# An antibody Fv against a ChrR-like cupin domain-containing protein

The target is a ChrR-like cupin domain-containing protein from Actinomycetes; the sequence may be one domain of it.

Target: MTDENSDVWVVQVDEVEAVEVAPGIRRRRLSTTEWASGWLYDFAPGAEWPEVDVHEGEERYYVVSGEFVDRGRRLGPGSYVVFAPGSRHQPRTDTGARMLGISILNR

Starting design, heavy and light variable domains: VH: QVQLQQSGPELVRPGASVKISCKASGYTLTNINRNWVKQRPGQGLEWIGWISPRNGDTKYNEKFKGKATLTVDKSSSTAFMQLSSLTSEDSAVYFCATLPGRYATYWGQGTTVTVSS VL: DIVMTQAAFSNPVTLGTSASISCRSSKSYDPLDPFFDIYWYLQRPGQSPQLLIYRASKRASGVPDRFSGSGSGTDFALRISRVEAEDVGVYYCGQRDALRITFGTGTKLELK

Backbone model:
């Protein structure tokens, strides 16, 4: 690996500024590549995604802490969820939760 | 099919308040935010804010804080906007809209508010 | 706030020819960001606005394929091939970021 051709990017999540993107939902942008974007979402207690989310490409998330209610399931820490392109959902939390989200370009 | 029906035109005096309505029909109680947009005669579109019919959450354009107050009645699927302390600058057509990003957006027909001195 | 910039007038067009309307956003568009979107609307005289394009390039339901959106970064365009009489009106670009909405000032499309 040479210094001019790095193929590794590292982000310390605590150093990334969180921005409120919807009531009770704060987000950190972790990565943006040609193929994918990575996000860290913090949901306050009672927060819900503001509208039905329809995925253009594949979406994934990993529940870091707390519990999400999504597609009729309660998803606690360690849940790894994959949504195919065209899928729909509207996640919420009763008690507060954090997820790592990855949006993947549909090819 | 979804429609947004707005209340009729209002002729009001300066300093008064007016409350206009936007009723959704053709779908159930919805989580889709109701947006309000102002258009003065011959001018462009200005976003006022939105309200969530699910929980009553709002977001306002700072320009309209203190001017506009958004409320919702979930049982009738009706959103309301109250405009206070009216001046001639408030004379405009006011639209309500559902602005989901991925498919058809519904706009009401507009409500004309005329503030006469 | 995000600023959407467009010229007040396009060049007048002849029926059946193409037109292009430009818009510049003060914020760069990321198509994978679910909270940032770029729209095009048409407002015909005396009517409510009509959504033409979302996600910078996706046609809304029922919109003819002679309308196409393009652009990346901060620069966006709406192209109308084979302009028809019913295409006359004011075209607004718009954006939504974190559920806040901004419209451009509108570009009037006129026939020769």
């Amino acid at each position: 690996m040479t210094d001019e051709n790095s193929d590794v990017w590292v982000v310390q999540v605590d150093e990334v500024e969180a921005v409120e993107v919807a009531p009770g939902i704060r987000r950190r942008r972790l990565s943006t590549t040609e193929w994918a974007s990575g996000w860290l979402y913090d949901f306050a207690p009672g927060a819900e995604w503001p509208e039905v989310d329809v995925h253009e490409g594949e979406e994934r998330y990993y529940v870091v802490s707390g519990e999400f209610v999504d597609r009729g399931r309660r998803l606690g820490p360690g849940s790894y969820v994959v949504f195919a392109p065209g899928s729909r959902h509207q996640p919420r939390t009763d008690t507060g939760a954090r997820m790592l989200g990855i949006s993947i370009l549909n090819r | 099919q979804v429609q947004l029906q707005q209340s009729g035109p209002e002729l009001v005096r300066p300093g008064a308040s007016v409350k206009i309505s936007c009723k959704a029909s053709g779908y159930t109680l919805t989580n889709i935010n109701r947006n309000w947009v102002k258009q003065r005669p011959g001018q462009g579109l200005e976003w006022i804010g939105w309200i969530s019919p699910r929980n009553g959450d709002t977001k306002y354009n700072e320009k309209f804080k203190g001017k506009a107050t958004l409320t919702v009645d979930k049982s009738s699927s009706t959103a309301f906007m109250q405009l206070s302390s009216l001046t001639s600058e408030d004379s405009a057509v006011y639209f309500c809209a559902t602005l989901p990003g991925r498919y058809a957006t519904y706009w009401g027909q507009g409500t004309t508010v005329t503030v006469s001195s | 706030d995000i600023v959407m910039t467009q010229a007040a007038f396009s060049n007048p067009v002849t029926l059946g020819t193409s037109a292009s309307i430009s818009c510049r956003s003060s914020k760069s568009y990321d198509p994978l960001d679910p909270f940032f979107d770029i729209y095009w609307y048409l407002q015909r005289p005396g009517q409510s606005p009509q959504l033409l394009i979302y996600r910078a390039s996706k046609r809304a339901s029922g919109v003819p394929d002679r309308f196409s959106g393009s652009g990346s970064g901060t620069d966006f365009a709406l192209r109308i091939s084979r302009v028809e009489a019913e295409d006359v009106g004011v075209y607004y670009c718009g954006q939504r970021d974190a559920l806040r909405i901004t419209f451009g000032t509108g570009t009037k499309l006129e026939l020769k």

Every structure and every effect on binding described here is computed, not measured at the bench. Residues are numbered sequentially along each chain.

1. The first candidate is built on the starting design, which serves as the first incumbent, the best design so far. Its change is heavy Y103F, in CDR-H3, where Y103 makes only slight contact with the target's R88. It is expected to reduce affinity, and the incumbent stays. F103 now packs against the target's V52 and V54, so the contacts alone do not explain the loss. The missing hydroxyl, the only chemical difference, may matter.

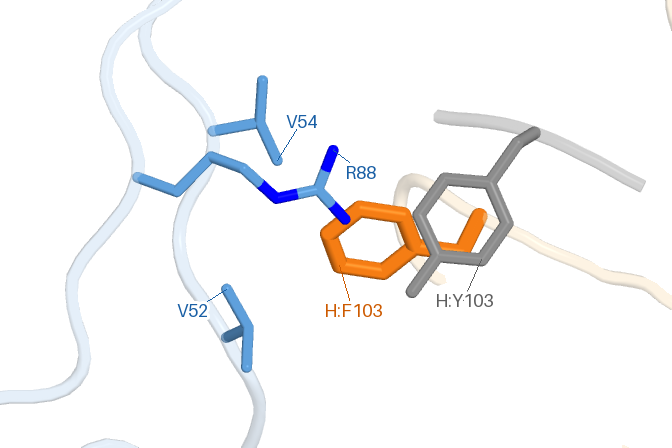
Heavy Y103F, with the old side chain gray, the new one orange and the target's V52, V54 and R88 blue. In every panel, a dashed line is a polar contact in that particular model; the text follows the consensus of the predictions, so the two can differ.

2. This candidate joins light L32V + light A98V. In the incumbent, L32 (CDR-L1) packs against the target's A36, S37, S103 and L105, while A98 (CDR-L3) packs against its V21. Together the changes are expected to reduce affinity greatly, so neither is kept. Neither valine is placed reliably in the model. Both sites are greasy before and after, so size or shape is the likelier problem, but the pair cannot show which change does the harm.

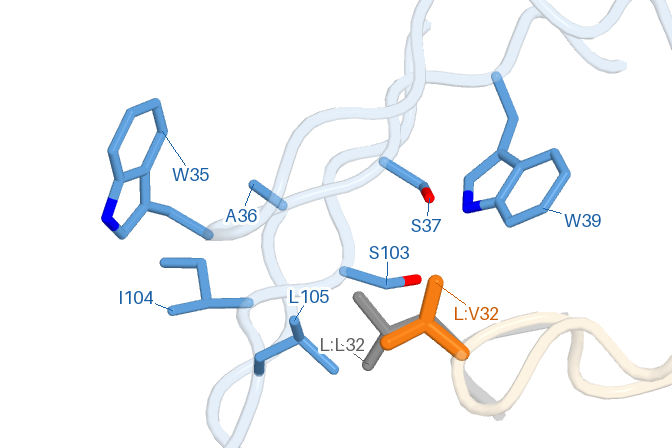
Light L32V beside target residues including A36, S37, S103 and L105.

3. Heavy N31D adds a negative charge in CDR-H1, at a position where N31 has no lasting contact with the target. The candidate is expected to enhance affinity, and it becomes the incumbent, carrying D31 forward. D31 has no lasting contact either, so the contacts do not explain the gain. An effect of its charge at longer range is possible.

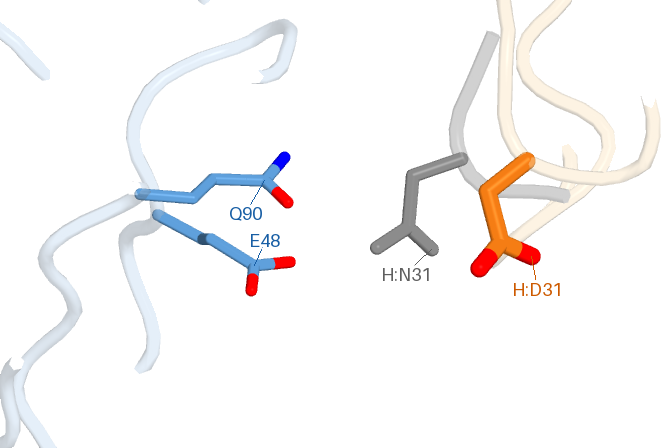
Heavy N31D, shown with the target's E48 and Q90.

4. The next candidate combines heavy D57Y + light D33S. D57 (CDR-H2) lightly touches the target's P23. D33 (CDR-L1) forms salt bridges with the target's R27 and R29 and packs against W39. A large reduction in affinity is expected, and the incumbent stands. Neither new side chain has a dependable position. Serine carries no charge to pair with the two arginines, which may account for part of the loss, though the heavy-chain change could also contribute.

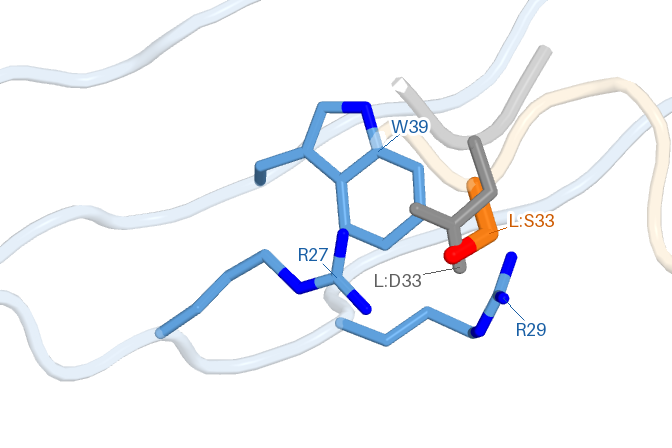
Light D33S laid onto the earlier design's pose, near the target's R27, R29 and W39.

5. Heavy R54N, in CDR-H2, replaces an arginine that forms a salt bridge with the target's E48. This change is expected to reduce affinity greatly and is dropped. N54 hydrogen-bonds to the target's Q90 instead, and the whole pose shifts. Heavy D31 gains a salt bridge with the target's R88, but heavy W50 no longer packs against P23, and light D30 loses its hydrogen bond to S37. Asparagine is neutral and cannot replace the ionic pairing with E48, a likely reason for the drop.

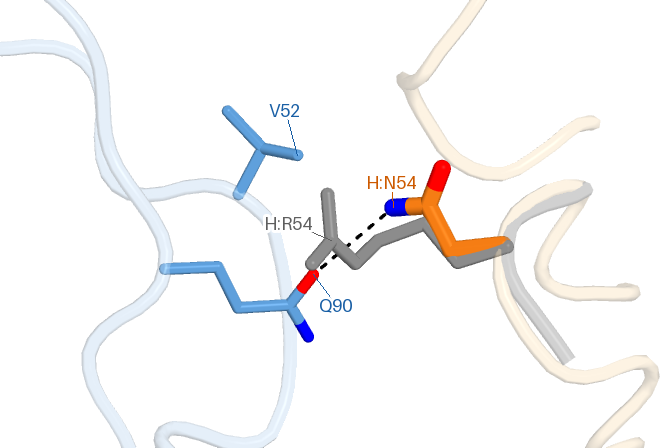
Heavy R54N, with the old binder laid onto the new pose, near the target's V52 and Q90.

6. Light D33V tests CDR-L1 position 33 alone. As before, the incumbent's D33 pairs with the target's R27 and R29 and rests against W39. Affinity is expected to fall greatly, so D33 remains. The model gives V33 no trustworthy placement. Valine might suit W39, but it offers nothing to balance two positive charges, and that is probably what costs so much.

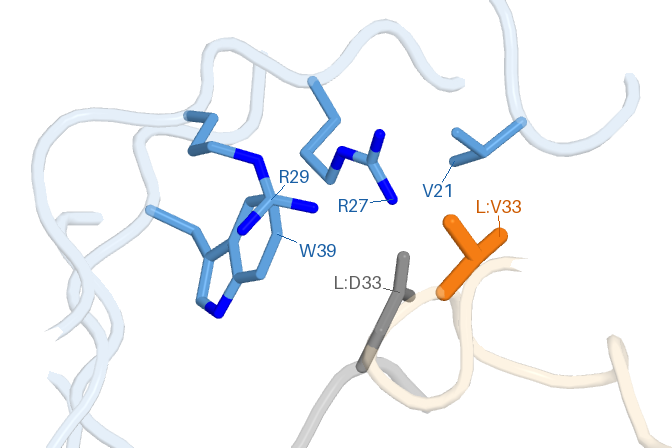
Light D33V, with the target's V21, R27, R29 and W39.

7. Two changes come together here: heavy N33V + light D30S. N33 (CDR-H1) slightly touches the target's P50, whereas D30 (CDR-L1) forms a salt bridge with R29 and a hydrogen bond to S37. The candidate is expected to reduce affinity by a large margin, and the incumbent is unchanged. Neither V33 nor S30 keeps a lasting contact with the target. The lost charge pairing with R29 is a plausible cause, but the share due to N33V is unknown.

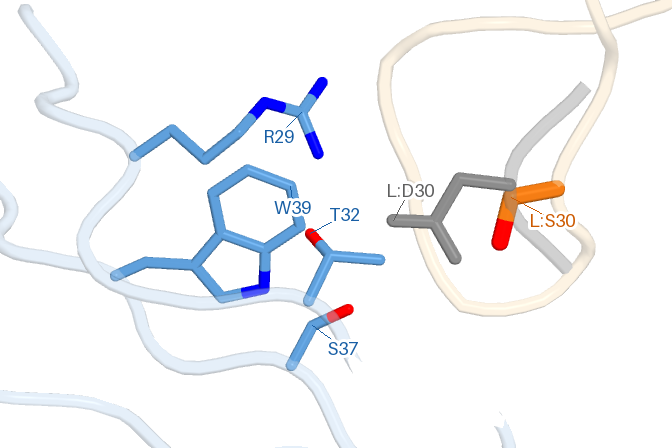
Light D30S beside the target's R29, T32, S37 and W39.

8. Light L32I swaps one greasy side chain for another of the same size but different branching. L32, in CDR-L1, packs against the target's A36, S37, S103 and L105. Even so, the change is expected to reduce affinity greatly, and leucine stays. I32 keeps the packing against S37, S103 and L105 but loses A36, and light D30 loses its hydrogen bond to S37. Side-chain shape may be the cause, though these modest differences hardly explain so large an effect.

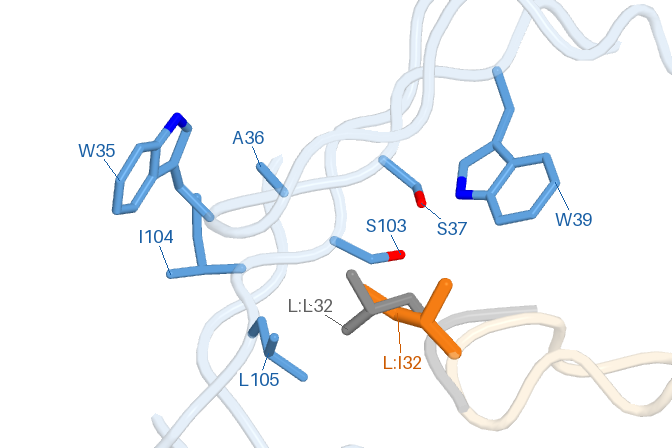
Light L32I against target residues including A36, S37, S103 and L105.

9. Heavy R54K + light F35R form the next candidate. R54 (CDR-H2) has its salt bridge with the target's E48; F35 (CDR-L1) packs against V21, Y41, W49 and P50. Affinity is expected to drop greatly, and both changes are discarded. Neither replacement is confidently positioned. Lysine preserves the positive charge, while arginine puts a charge where an aromatic ring sat among mostly greasy residues. F35R is therefore the likelier culprit, though the pair does not prove it.

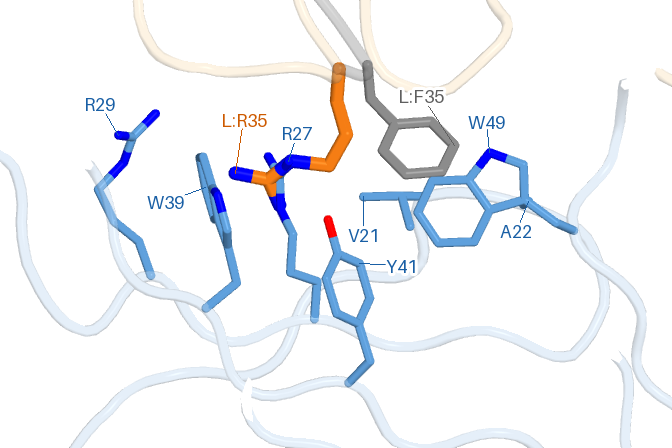
Light F35R laid onto the earlier design's pose, near target residues including V21, Y41 and W49.

10. Light P34F exchanges a compact proline in CDR-L1 for a large aromatic residue. P34 packs against the target's W39 and W49. The change is expected to reduce affinity greatly, leaving the incumbent in place. F34 has no reliable pose. Aromatic rings often suit tryptophans, so the added bulk is the more likely difficulty.

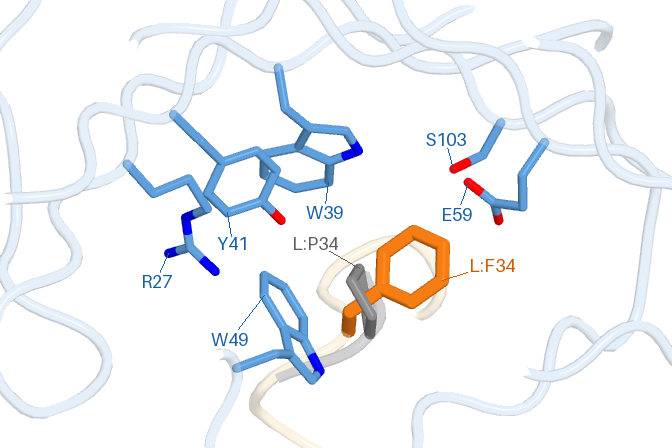
Light P34F, with target residues including W39, W49 and Y41.

11. This candidate pairs heavy I32Y + light D97Y. Neither I32 (CDR-H1) nor D97 (CDR-L3) has a lasting contact with the target. Together they are expected to enhance affinity; both tyrosines are carried forward in a new incumbent. Y32 packs against the target's E51, and Y97 lightly touches R27. Heavy N33 gains hydrogen bonds to E51 from both its backbone and its side chain, while light D30 loses its hydrogen bond to S37. Tyrosine's larger, partly polar side chain may explain the new contacts, but the gain cannot be divided between the two changes.

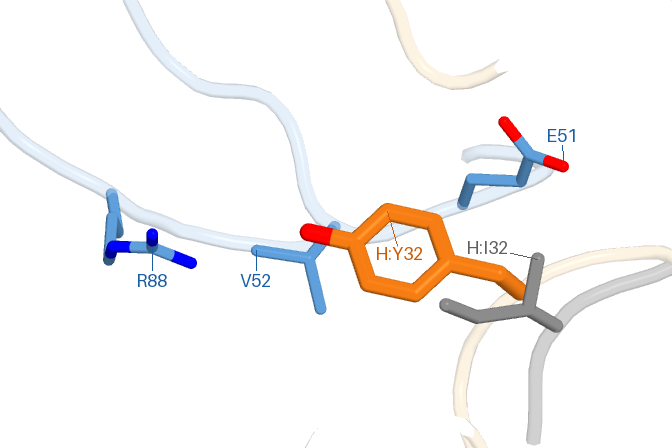
Heavy I32Y, shown with the target's E51, V52 and R88.

12. Heavy D31I revisits CDR-H1 position 31, where D31 now packs against the target's V52. The candidate is expected to reduce affinity, so D31 is retained. I31 still packs against V52, although light K58 no longer packs against E56. Since the greasy contact survives, the missing negative charge is the probable reason, in keeping with the gain predicted when that charge was introduced.

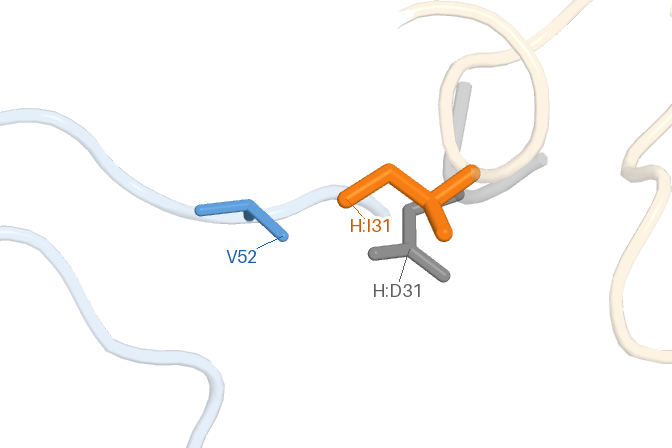
Heavy D31I beside the target's V52.

13. Light L32G removes the whole side chain at CDR-L1 position 32. In the present incumbent, L32 packs against the target's W35, A36, I104 and L105, and its backbone hydrogen-bonds to S37. Affinity is expected to stay about the same, and the incumbent is kept. G32 retains the backbone hydrogen bond, and heavy Y32 gains one to R88, while heavy D31 loses its packing against V52. The backbone contact may matter more here than the greasy packing.

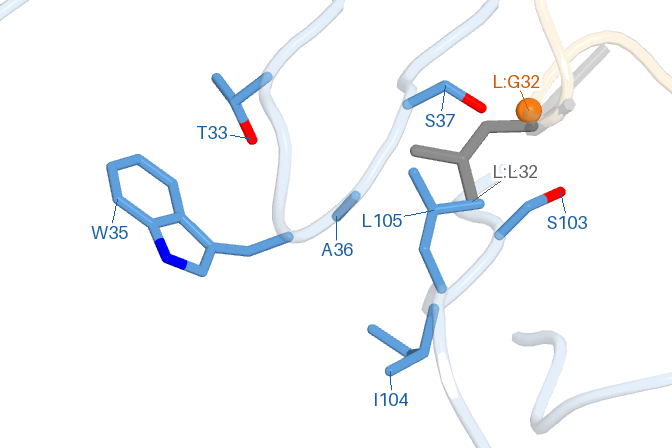
Light L32G, with target residues including W35, A36, S37, I104 and L105.

14. Light L32F + light Y97R are tried together. L32 (CDR-L1) has the contacts just described, and Y97 (CDR-L3) slightly touches the target's R27. The pair is expected to reduce affinity greatly, so the incumbent holds. The pose shifts: F32 packs against R29 and T32, and its backbone hydrogen-bonds to R27 instead of S37. R97 has no lasting contact. Phenylalanine's bulk and arginine's like charge near R27 are both possible causes, and the pair leaves them unseparated.

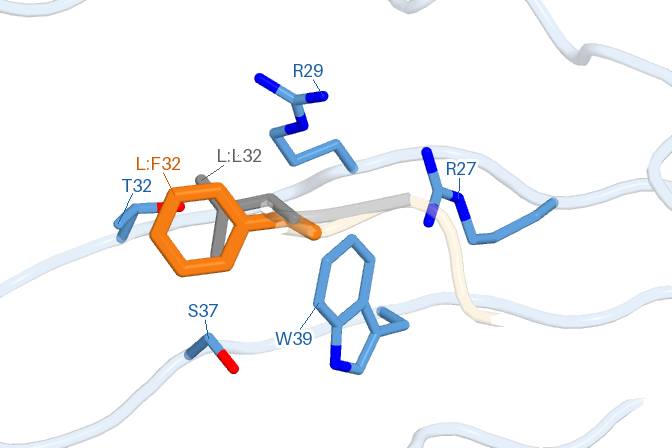
Light L32F, with the old binder laid onto the new pose, near target residues including R27, R29, T32 and S37.

15. Light L99S puts a small polar residue in CDR-L3, where L99 packs against the target's A22 and P50. This change is expected to leave affinity nearly unchanged and is not adopted. The S99 side chain hydrogen-bonds to the backbone of V21, and heavy N33 gains a hydrogen bond to the backbone of P50. Against that, light R96 loses its salt bridge with E51. New polar contacts may offset what is lost.

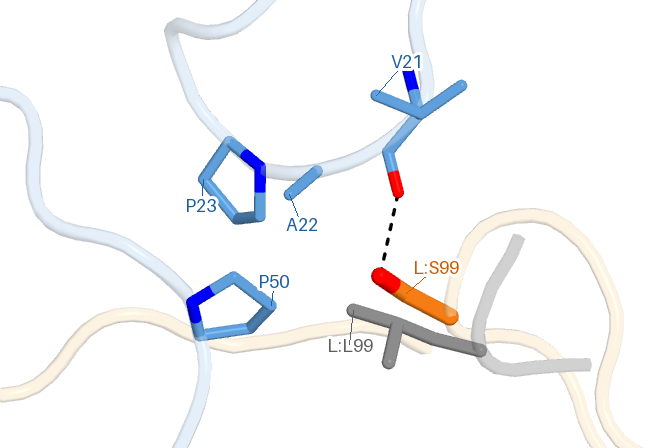
Light L99S, with the target's V21, A22, P23 and P50.

16. Heavy L99F + heavy P100N alter neighbors in CDR-H3, neither of which has a lasting contact with the target. The candidate is expected to enhance affinity and becomes the incumbent, with both changes carried forward. F99 lightly touches the target's E51, and N100 lightly touches E51 and V52. Meanwhile heavy D31 loses its packing against V52, and N33 its side-chain hydrogen bond to E51. The contacts do not clearly explain the gain or assign it to either change.

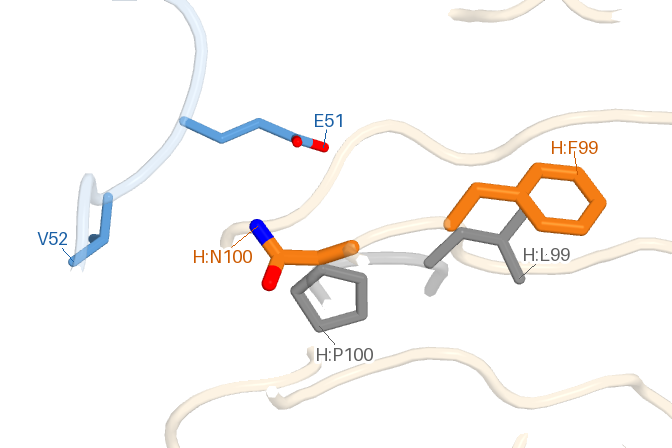
Heavy L99F and P100N beside the target's E51 and V52.

17. Heavy N33F + light F35Q come next. N33 (CDR-H1) packs against the target's E51 and hydrogen-bonds to it through its backbone. F35 (CDR-L1) packs against V21, A22, R27, Y41, W49 and P50. Affinity is expected to fall greatly, and neither change is accepted. F33 keeps both contacts with E51 and adds P50, whereas Q35 keeps only R27 and W49. Polar glutamine is a poor match for the greasy surroundings, so F35Q is the likelier source, though this is not isolated.

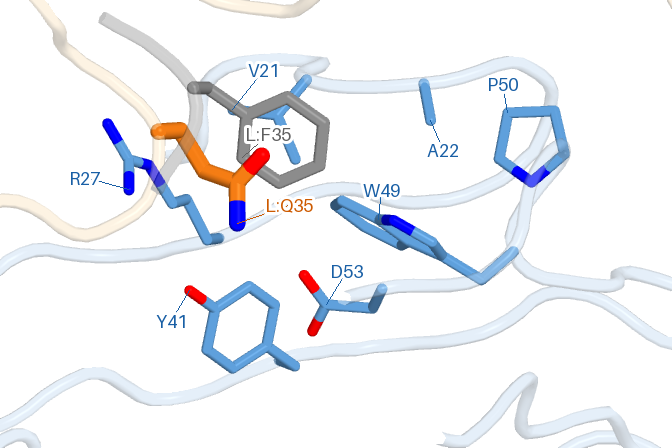
Light F35Q, with target residues including V21, A22, R27, Y41, W49 and P50.

18. The last candidate carries heavy A104Y + light D30E. A104 (CDR-H3) has no lasting contact with the target, and D30 (CDR-L1) forms a salt bridge with R29. Little or no effect on affinity is expected, and the incumbent remains. Y104 packs against V54 and R88 and hydrogen-bonds to R88, while E30 preserves the salt bridge with R29. The retained negative charge probably explains why the longer side chain is tolerated; the tyrosine's new contacts bring no clear predicted benefit.

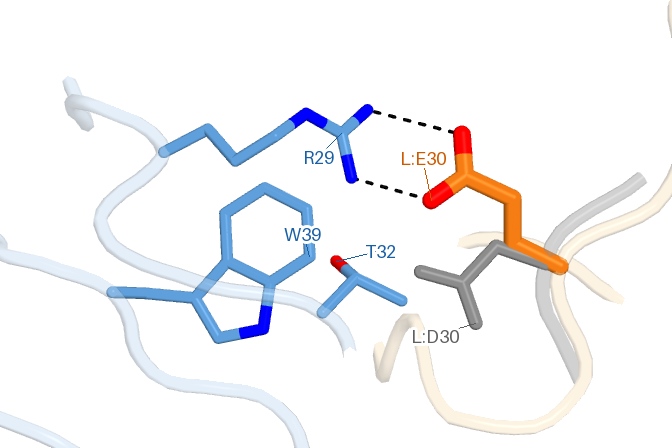
Light D30E, shown with the target's R29, T32 and W39.

The best design overall is the incumbent set by the sixteenth candidate. It carries heavy N31D, I32Y, L99F and P100N with light D97Y, and is expected to bind far more strongly than the starting design.

Final design, heavy and light variable domains: VH: QVQLQQSGPELVRPGASVKISCKASGYTLTDYNRNWVKQRPGQGLEWIGWISPRNGDTKYNEKFKGKATLTVDKSSSTAFMQLSSLTSEDSAVYFCATFNGRYATYWGQGTTVTVSS VL: DIVMTQAAFSNPVTLGTSASISCRSSKSYDPLDPFFDIYWYLQRPGQSPQLLIYRASKRASGVPDRFSGSGSGTDFALRISRVEAEDVGVYYCGQRYALRITFGTGTKLELK

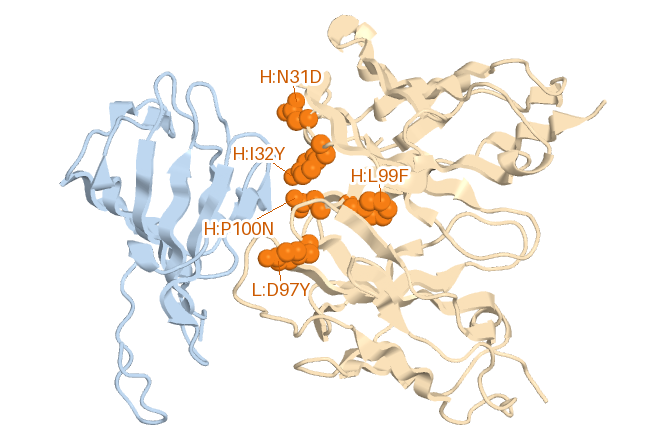
The whole final complex, with the target pale blue, the binder pale orange and the side chains that differ from the start as orange spheres.

## What this target wants from a binder

The predictions favor a light chain whose CDR-L1 carries negative charge to the target's R27 and R29. Position 33 needs an acid: valine alone is predicted to be very costly. At position 30, aspartate and glutamate both appear to serve, while serine fails only in a pair. Beside them, compact P34 suits W39 and W49, and F35 fills a mostly greasy pocket; charged or polar replacements there fare badly, though always alongside another change. Position 32 accepts leucine or glycine but not isoleucine, so greasiness alone is a poor guide.

On the heavy chain, R54 should stay positive to meet E48. Asparagine is predicted to fail there, and lysine remains unresolved because it was tried only with F35R. Aspartate is favored at position 31 over asparagine or isoleucine, and tyrosine over phenylalanine at 103. The tyrosines at heavy 32 and light 97 are supported as a pair, as are F99 and N100, so no single member can claim the benefit. Light L99 looks replaceable by serine.

The main things to avoid are removing acids that face the target's arginines, adding bulk at light position 34, and judging a change by its contact count: several predicted gains come with few new contacts, and some new contacts bring no gain.